Student: A loop of PepK, our target from Sulfolobaceae, carries a tyrosine that several side chains of our starting nanobody lean against.

The target is: MEKGLESIIKKALLEILEIYFGNSKTEKDFDKIYEDVKDSFGYARLDNIRKQLGMTEEQFYGRFREHIMKNYELIQGGQEGMILHGVLYGIIKKR

The nanobody starts as: QVQLQESGGGLVQPGGSLRLSCAASGSFSSIFAVGWYRQPPGKQREWVATIFRDGAKMYADSVKGRFAISRDNAKNTVYLQMNDLKPEDTAVYYCNANKGSLNSWGQGTQVTVSS

Modelled complex:
Amino acid sequence: MEKGLESIIKKALLEILEIYFGNSKTEKDFDKIYEDVKDSFGYARLDNIRKQLGMTEEQFYGRFREHIMKNYELIQGGQEGMILHGVLYGIIKKR
Amino acid sequence: QVQLQESGGGLVQPGGSLRLSCAASGSFSSIFAVGWYRQPPGKQREWVATIFRDGAKMYADSVKGRFAISRDNAKNTVYLQMNDLKPEDTAVYYCNANKGSLNSWGQGTQVTVSS
Repeated sequence: MEKGLESIIKKALLEILEIYFGNSKTEKDFDKIYEDVKDSFGYARLDNIRKQLGMTEEQFYGRFREHIMKNYELIQGGQEGMILHGVLYGIIKKR
Repeated sequence: QVQLQESGGGLVQPGGSLRLSCAASGSFSSIFAVGWYRQPPGKQREWVATIFRDGAKMYADSVKGRFAISRDNAKNTVYLQMNDLKPEDTAVYYCNANKGSLNSWGQGTQVTVSS
């Protein structure tokens, strides 16, 4: 009984994980788009990256906040971005 | 700490031009980026343009092609040339200097575009 239930739960969890990752953009996808949209000085607007990934603001900033903060310099400006201490950071440059 | 003072605001007719100045009390050499922001009546403050220490410039979509940001390092001053002004450009304009982890804001200058 528990083995049968455990197998059903494992199967359902694997299916949920596959859907989640199959529908999610990755950090690698983010970085590729950054390289495509950055200017000649290496500056990119976060709203441009988000739009090219086809994500909502909630999806994009929820998914990539940590990746952005770890790997990119955050710069004040832009039309949308991450708000830190009341200030909008919507421009990035790779570290 | 850098202190900032905006000037150059005023009343202008649609289609007119103004040049805003942002003068700093200290050297711009340590400032990574200087930005212009504006707060329209009853609205949130919004980004207008940024000039970076390396010379790069970025503009909000609504002002691209009409506004030009520039810097005079000898005068420790950043300018915002505003051409083809529209009623929607009416706002208090602020400059901001980013110096590492520190941010400095000016007190603002009023721009009113009215027929």

Tutor: That is the target's Y43, numbering sequentially along each chain. The structures, and whether binding rises or falls, come from computation with no experimental check. Each variant is compared with the parent sequence, the best so far.

Student: In the binder's CDR2, F52 packs against target Y43, I75 and I91. D54 touches F41, hydrogen-bonds to Y43 and forms a salt bridge with K93. What do F52E and D54V do?

Tutor: Predicted affinity decreases sharply, and no reliable pose emerges. A charge on that hydrophobic patch is probably costly, though either substitution could contribute.

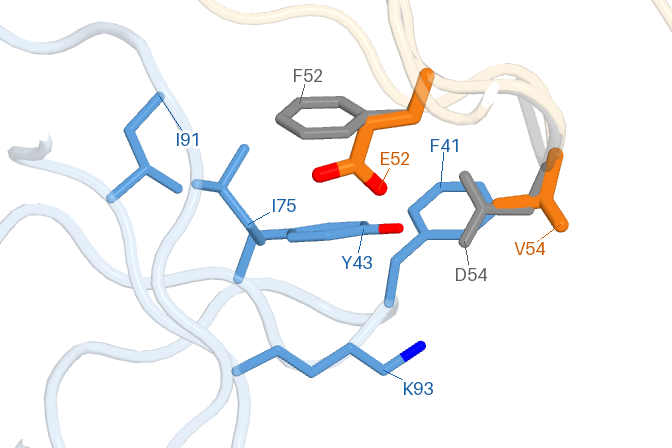
F52E and D54V on the parent's pose near target F41, Y43, I75, I91 and K93, with old side chains gray, new ones orange and target residues blue. Here and below, any dashes link polar atoms that lie close in one sampled model; the text goes by what most predictions agree on, which may be fewer bonds.

Student: F32, in CDR1, rests on target Y43 and I75. How about F32M with F52Y?

Tutor: Predicted affinity decreases. M32 finds no lasting contact. Y52 keeps Y43 and I75 and hydrogen-bonds to the Q76 backbone, but leaves I91. Its hydroxyl may pull the ring out of place.

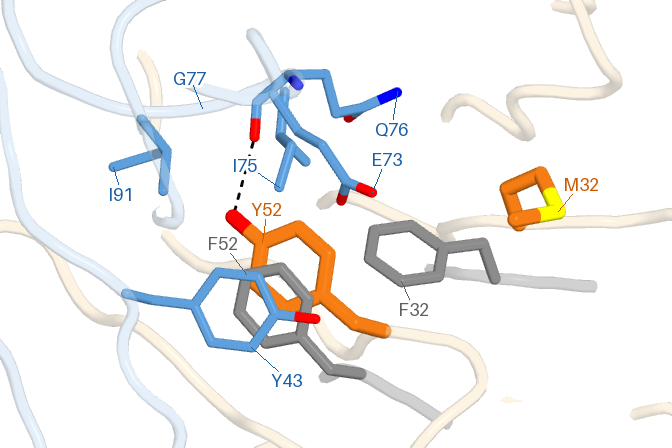
F32M and F52Y near target Y43, I75, Q76 and I91.

Student: A56 lies against target F41 and Y43, while N103, in CDR3, grazes Q76 and Y89. And A56E with N103M?

Tutor: There is a large decrease in predicted affinity, with no dependable pose. Glutamate may sit badly against aromatic rings near target D39, but its effect isn't isolated.

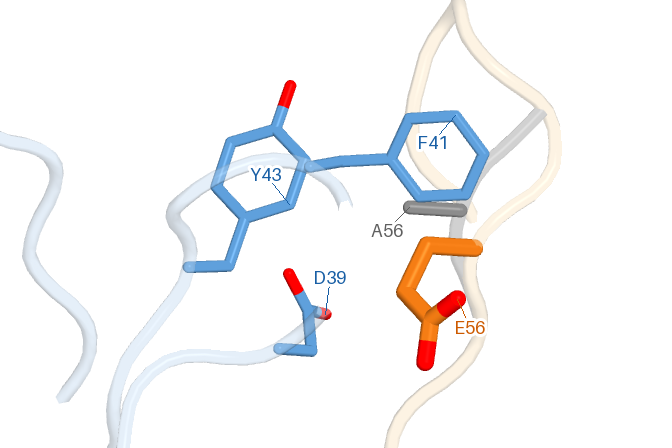
A56E near target D39, F41 and Y43.

Student: What about F32M alone, replacing the ring on target Y43 and I75?

Tutor: Predicted affinity holds level, although M32 again has no stable partner. That points to F52Y in the earlier pair.

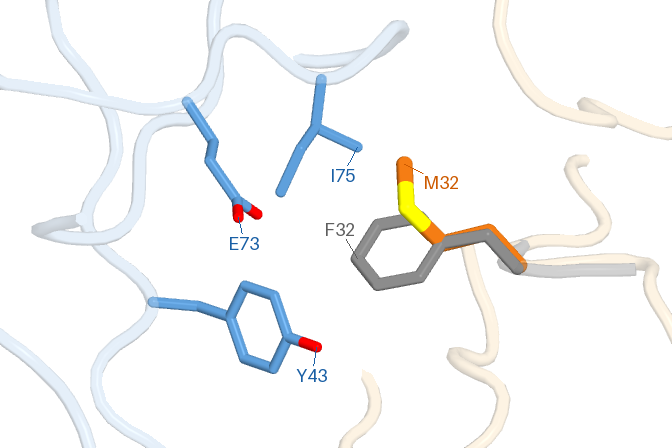
F32M near target Y43, E73 and I75.

Student: And D54F, where the aspartate bonds to target Y43 and K93?

Tutor: It leaves predicted affinity about the same. F54 only brushes F41, so the salt bridge seems dispensable.

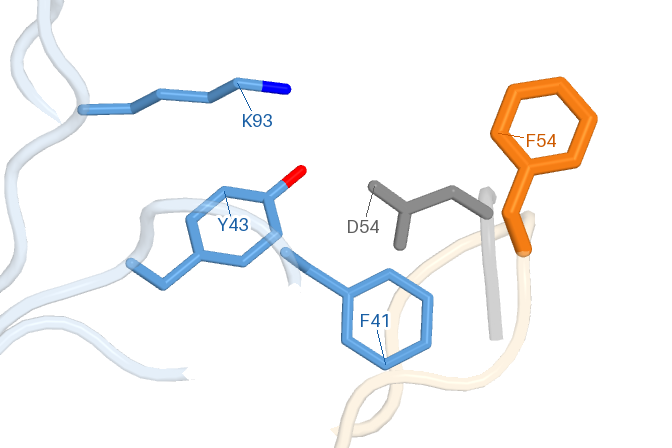
D54F near target F41, Y43 and K93.

Student: Y59 hydrogen-bonds through its backbone to target R45. Suppose Y59Q accompanies D54Y?

Tutor: Predicted affinity decreases greatly, and the pose is uncertain. Since position 54 tolerates phenylalanine, I suspect Y59Q, though tyrosine's extra hydroxyl could matter.

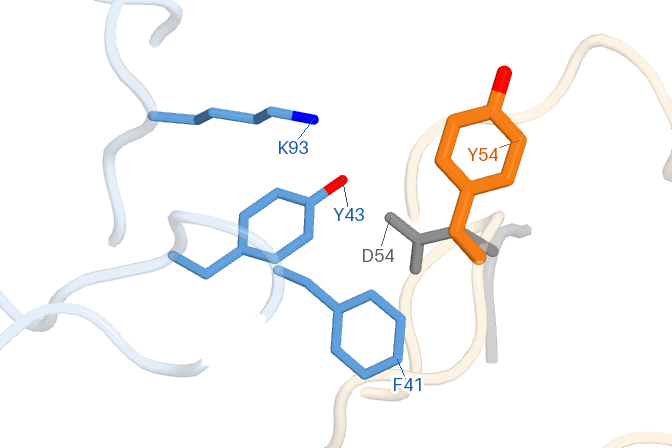
D54Y near target F41, Y43 and K93.

Student: Does F32L differ, at that contact with target Y43 and I75?

Tutor: Predicted affinity is essentially unchanged. L32 merely skims E73, so an aromatic ring appears optional.

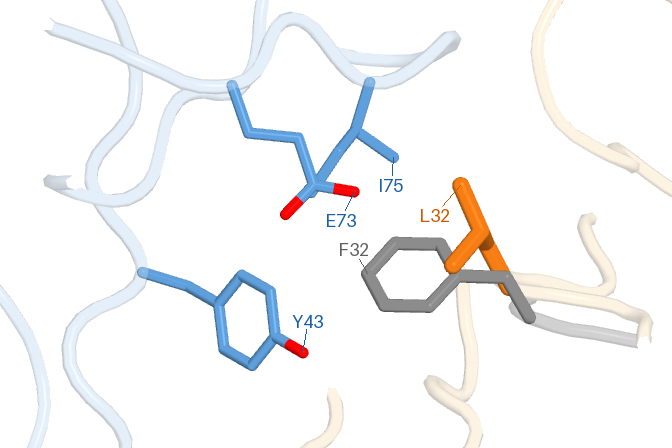
F32L near target Y43, E73 and I75.

Student: M58 stretches across target Y43, A44, R45 and I91. What if M58L joins A56G, beside F41 and Y43?

Tutor: Predicted affinity increases, making this the parent sequence. L58 keeps Y43 and I91, while G56 hardly touches the rings. Binder W47 gains R45, and F32 leaves Y43. Leucine may fit more compactly, or glycine may relax the loop; the pair shares the credit.

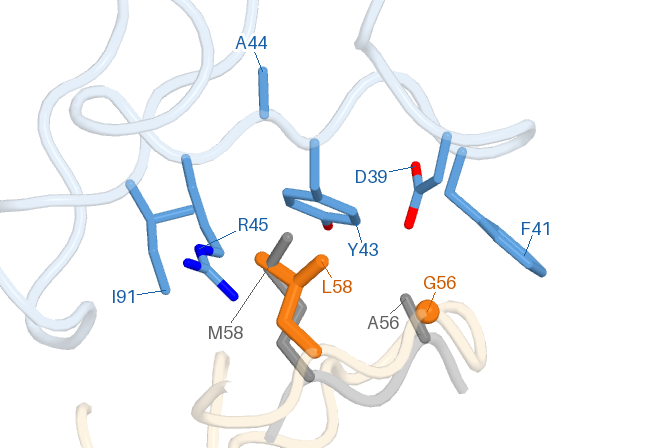
A56G and M58L near target F41, Y43, A44, R45 and I91.

Student: K57 only just reaches target D39. What does K57I do?

Tutor: It brings an increase in predicted affinity and is carried forward. I57 is equally remote, although binder D61 gains a hydrogen bond to Q79. The local contacts don't explain the gain.

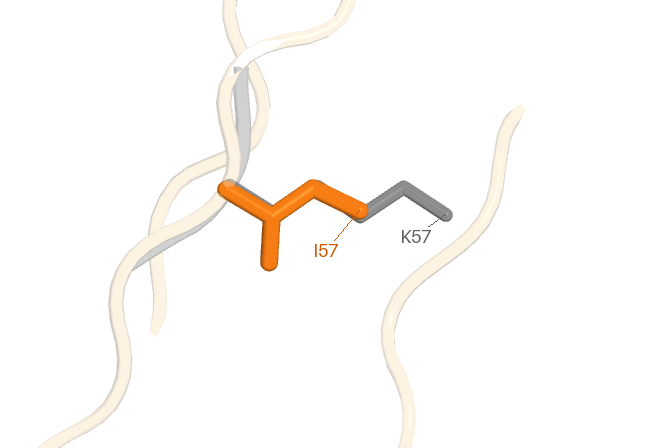
K57I, with no target residue close enough to draw.

Student: And I57F, at that same slight contact with target D39?

Tutor: Predicted affinity decreases. F57 also barely reaches D39, so the contacts offer no reason.

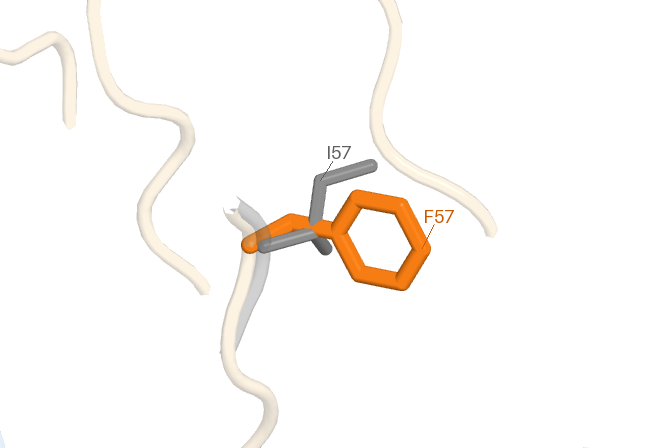
I57F, with no target residue within drawing range.

Student: Y59 has its backbone bond to target R45, and N96 brushes Q76. What about Y59R with N96S?

Tutor: The decrease in predicted affinity is large. Both contacts survive, but binder D61 loses its packing and new hydrogen bond with Q79. Tyrosine may support that stretch of the binder, though N96S could share the blame.

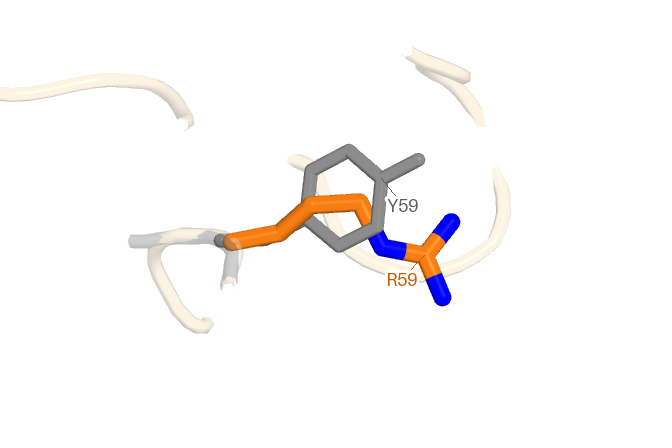
Y59R, with no target residue near enough to show.

Student: G55 grazes target F41, and N98 grazes Q76. How do G55L and N98Q fare?

Tutor: Predicted affinity decreases steeply, leaving no trustworthy pose. The CDR2 turn may need glycine's backbone freedom, but this pair can't establish that.

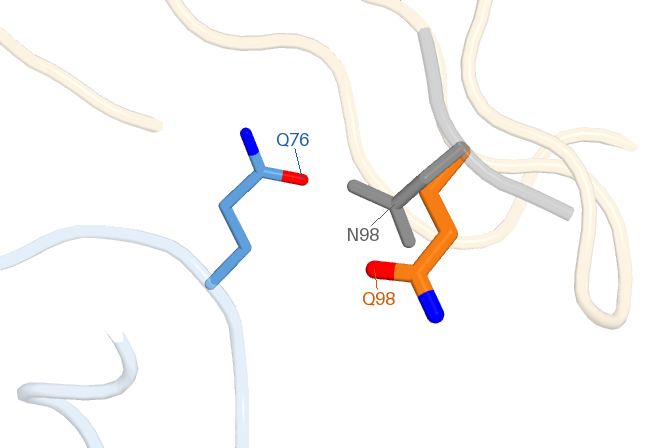
N98Q on the parent's pose beside target Q76.

Student: T50 barely meets target I91, next to F52 on Y43, I75 and I91. And T50Y with F52W?

Tutor: Here predicted affinity decreases heavily, without a settled pose. The larger rings probably overcrowd the patch.

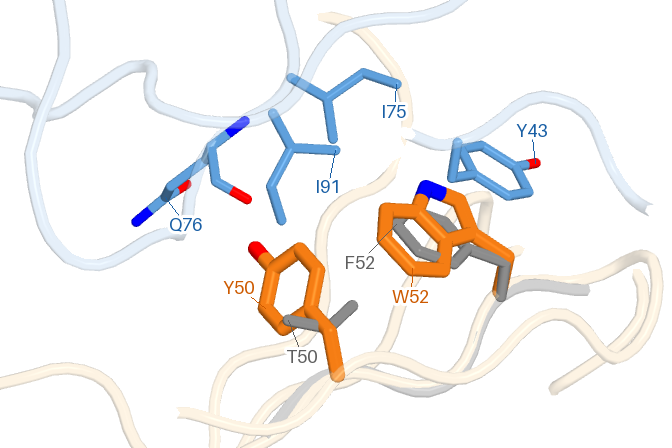
T50Y and F52W on the parent's pose near target Y43, I75, Q76 and I91.

Student: I31 has no regular partner, and F32 now rests on target I75. What of I31F with F32N?

Tutor: A large decrease in predicted affinity follows. F31 finds no steady contact, N32 skims E73, and binder W47, A60 and D61 lose contacts with Q79. Position 32 may need to stay hydrophobic, or F31 may disturb the loop.

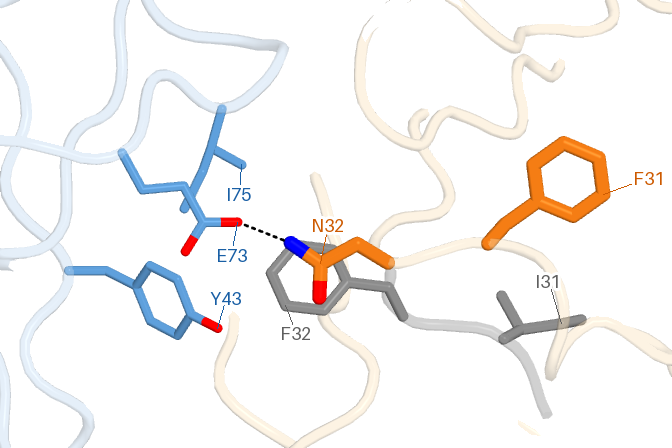
I31F and F32N near target Y43, E73 and I75.

Student: What about F52V, at the patch of target Y43, I75 and I91, with I57K, faintly touching D39?

Tutor: Predicted affinity increases, giving a new parent sequence. V52 packs only on Y43, K57 stays peripheral, and binder Y37 and the G35 backbone gain hydrogen bonds to Q76. Only F52V separates this from the A56G/M58L design, which it surpasses, so valine earns the credit. Its smaller size may let the binder settle against Q76.

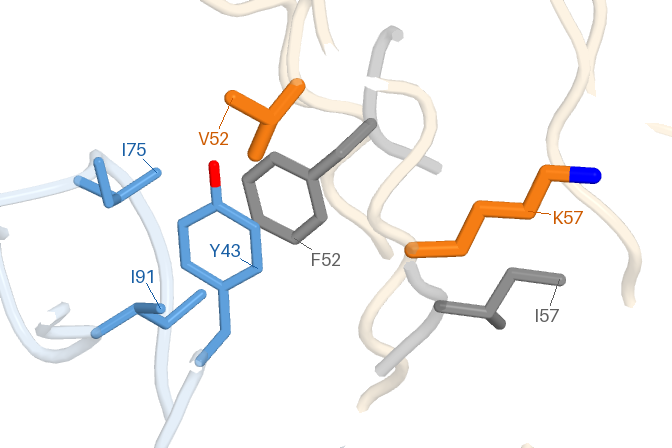
F52V and I57K near target Y43, I75 and I91.

Student: A33 lightly touches target I75 and Q76, and S101 brushes H85. And A33N with S101G?

Tutor: Predicted affinity barely moves, so the parent sequence stays. N33 grazes I75, and G101 grazes V87 and Y89. Binder N98 and N103 gain contacts with Q76 while F32 and G35 lose their target contacts, perhaps an even trade.

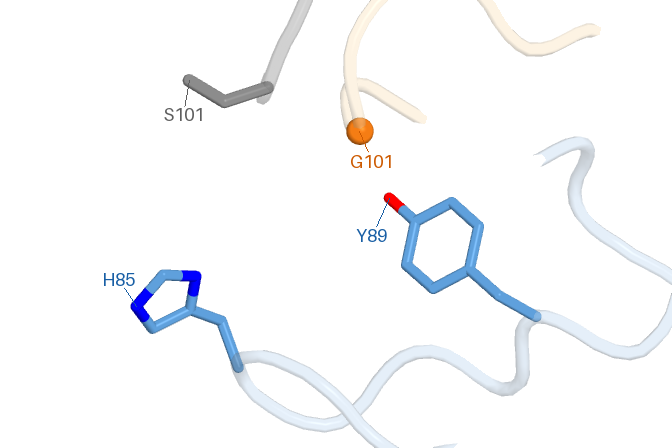
S101G near target H85 and Y89.

Student: What does G55Y do, where glycine just reaches target F41?

Tutor: Predicted affinity decreases drastically. The binder adopts a different pose, with Y55 against the target's E58. As with leucine, a bulky side chain seems not to suit this turn.

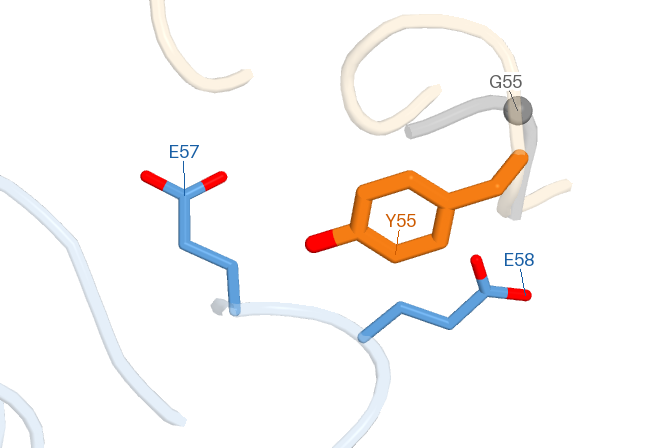
G55Y near target E57 and E58, with the parent laid onto the variant's pose.

Student: Which design is best overall?

Tutor: The one carrying F52V, A56G and M58L, with K57 restored. Its predicted affinity is far above the start's, and its modelled interface is confident.

Its sequence is: QVQLQESGGGLVQPGGSLRLSCAASGSFSSIFAVGWYRQPPGKQREWVATIVRDGGKLYADSVKGRFAISRDNAKNTVYLQMNDLKPEDTAVYYCNANKGSLNSWGQGTQVTVSS

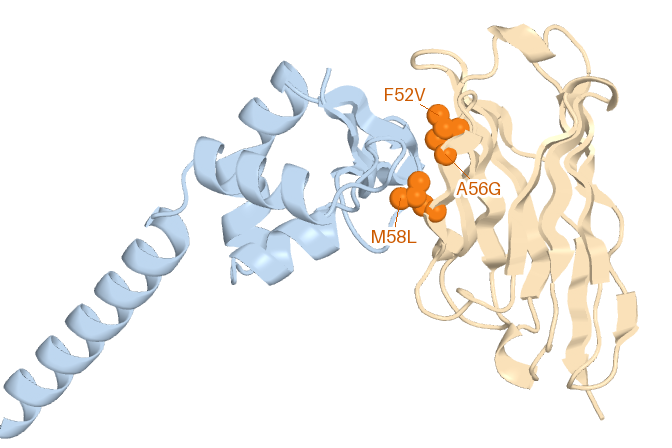
The final complex, with the target pale blue, the binder pale orange and side chains differing from the start as orange spheres.

Student: So what does this target want from a binder?

Tutor: The predictions favor compact hydrophobic side chains around target Y43: valine at binder position 52 and leucine at 58, which also reaches I91, alongside glycines at 55 and 56. Target Q76 takes hydrogen bonds from binder G35, Y37, T50, N96 and N98. Binder W47 covers the target's G77 to Q79 loop, the Y59 backbone and acidic D61 hold R45, and N103 and W105 rest on V87. Position 32 accepts several hydrophobic residues, and the salt bridge from 54 appears optional. The predictions disfavor bulk at 55, larger or more polar residues at 52, and phenylalanine at 57. On weaker evidence from paired substitutions, they also argue against an acid at 56 and against replacing Y59.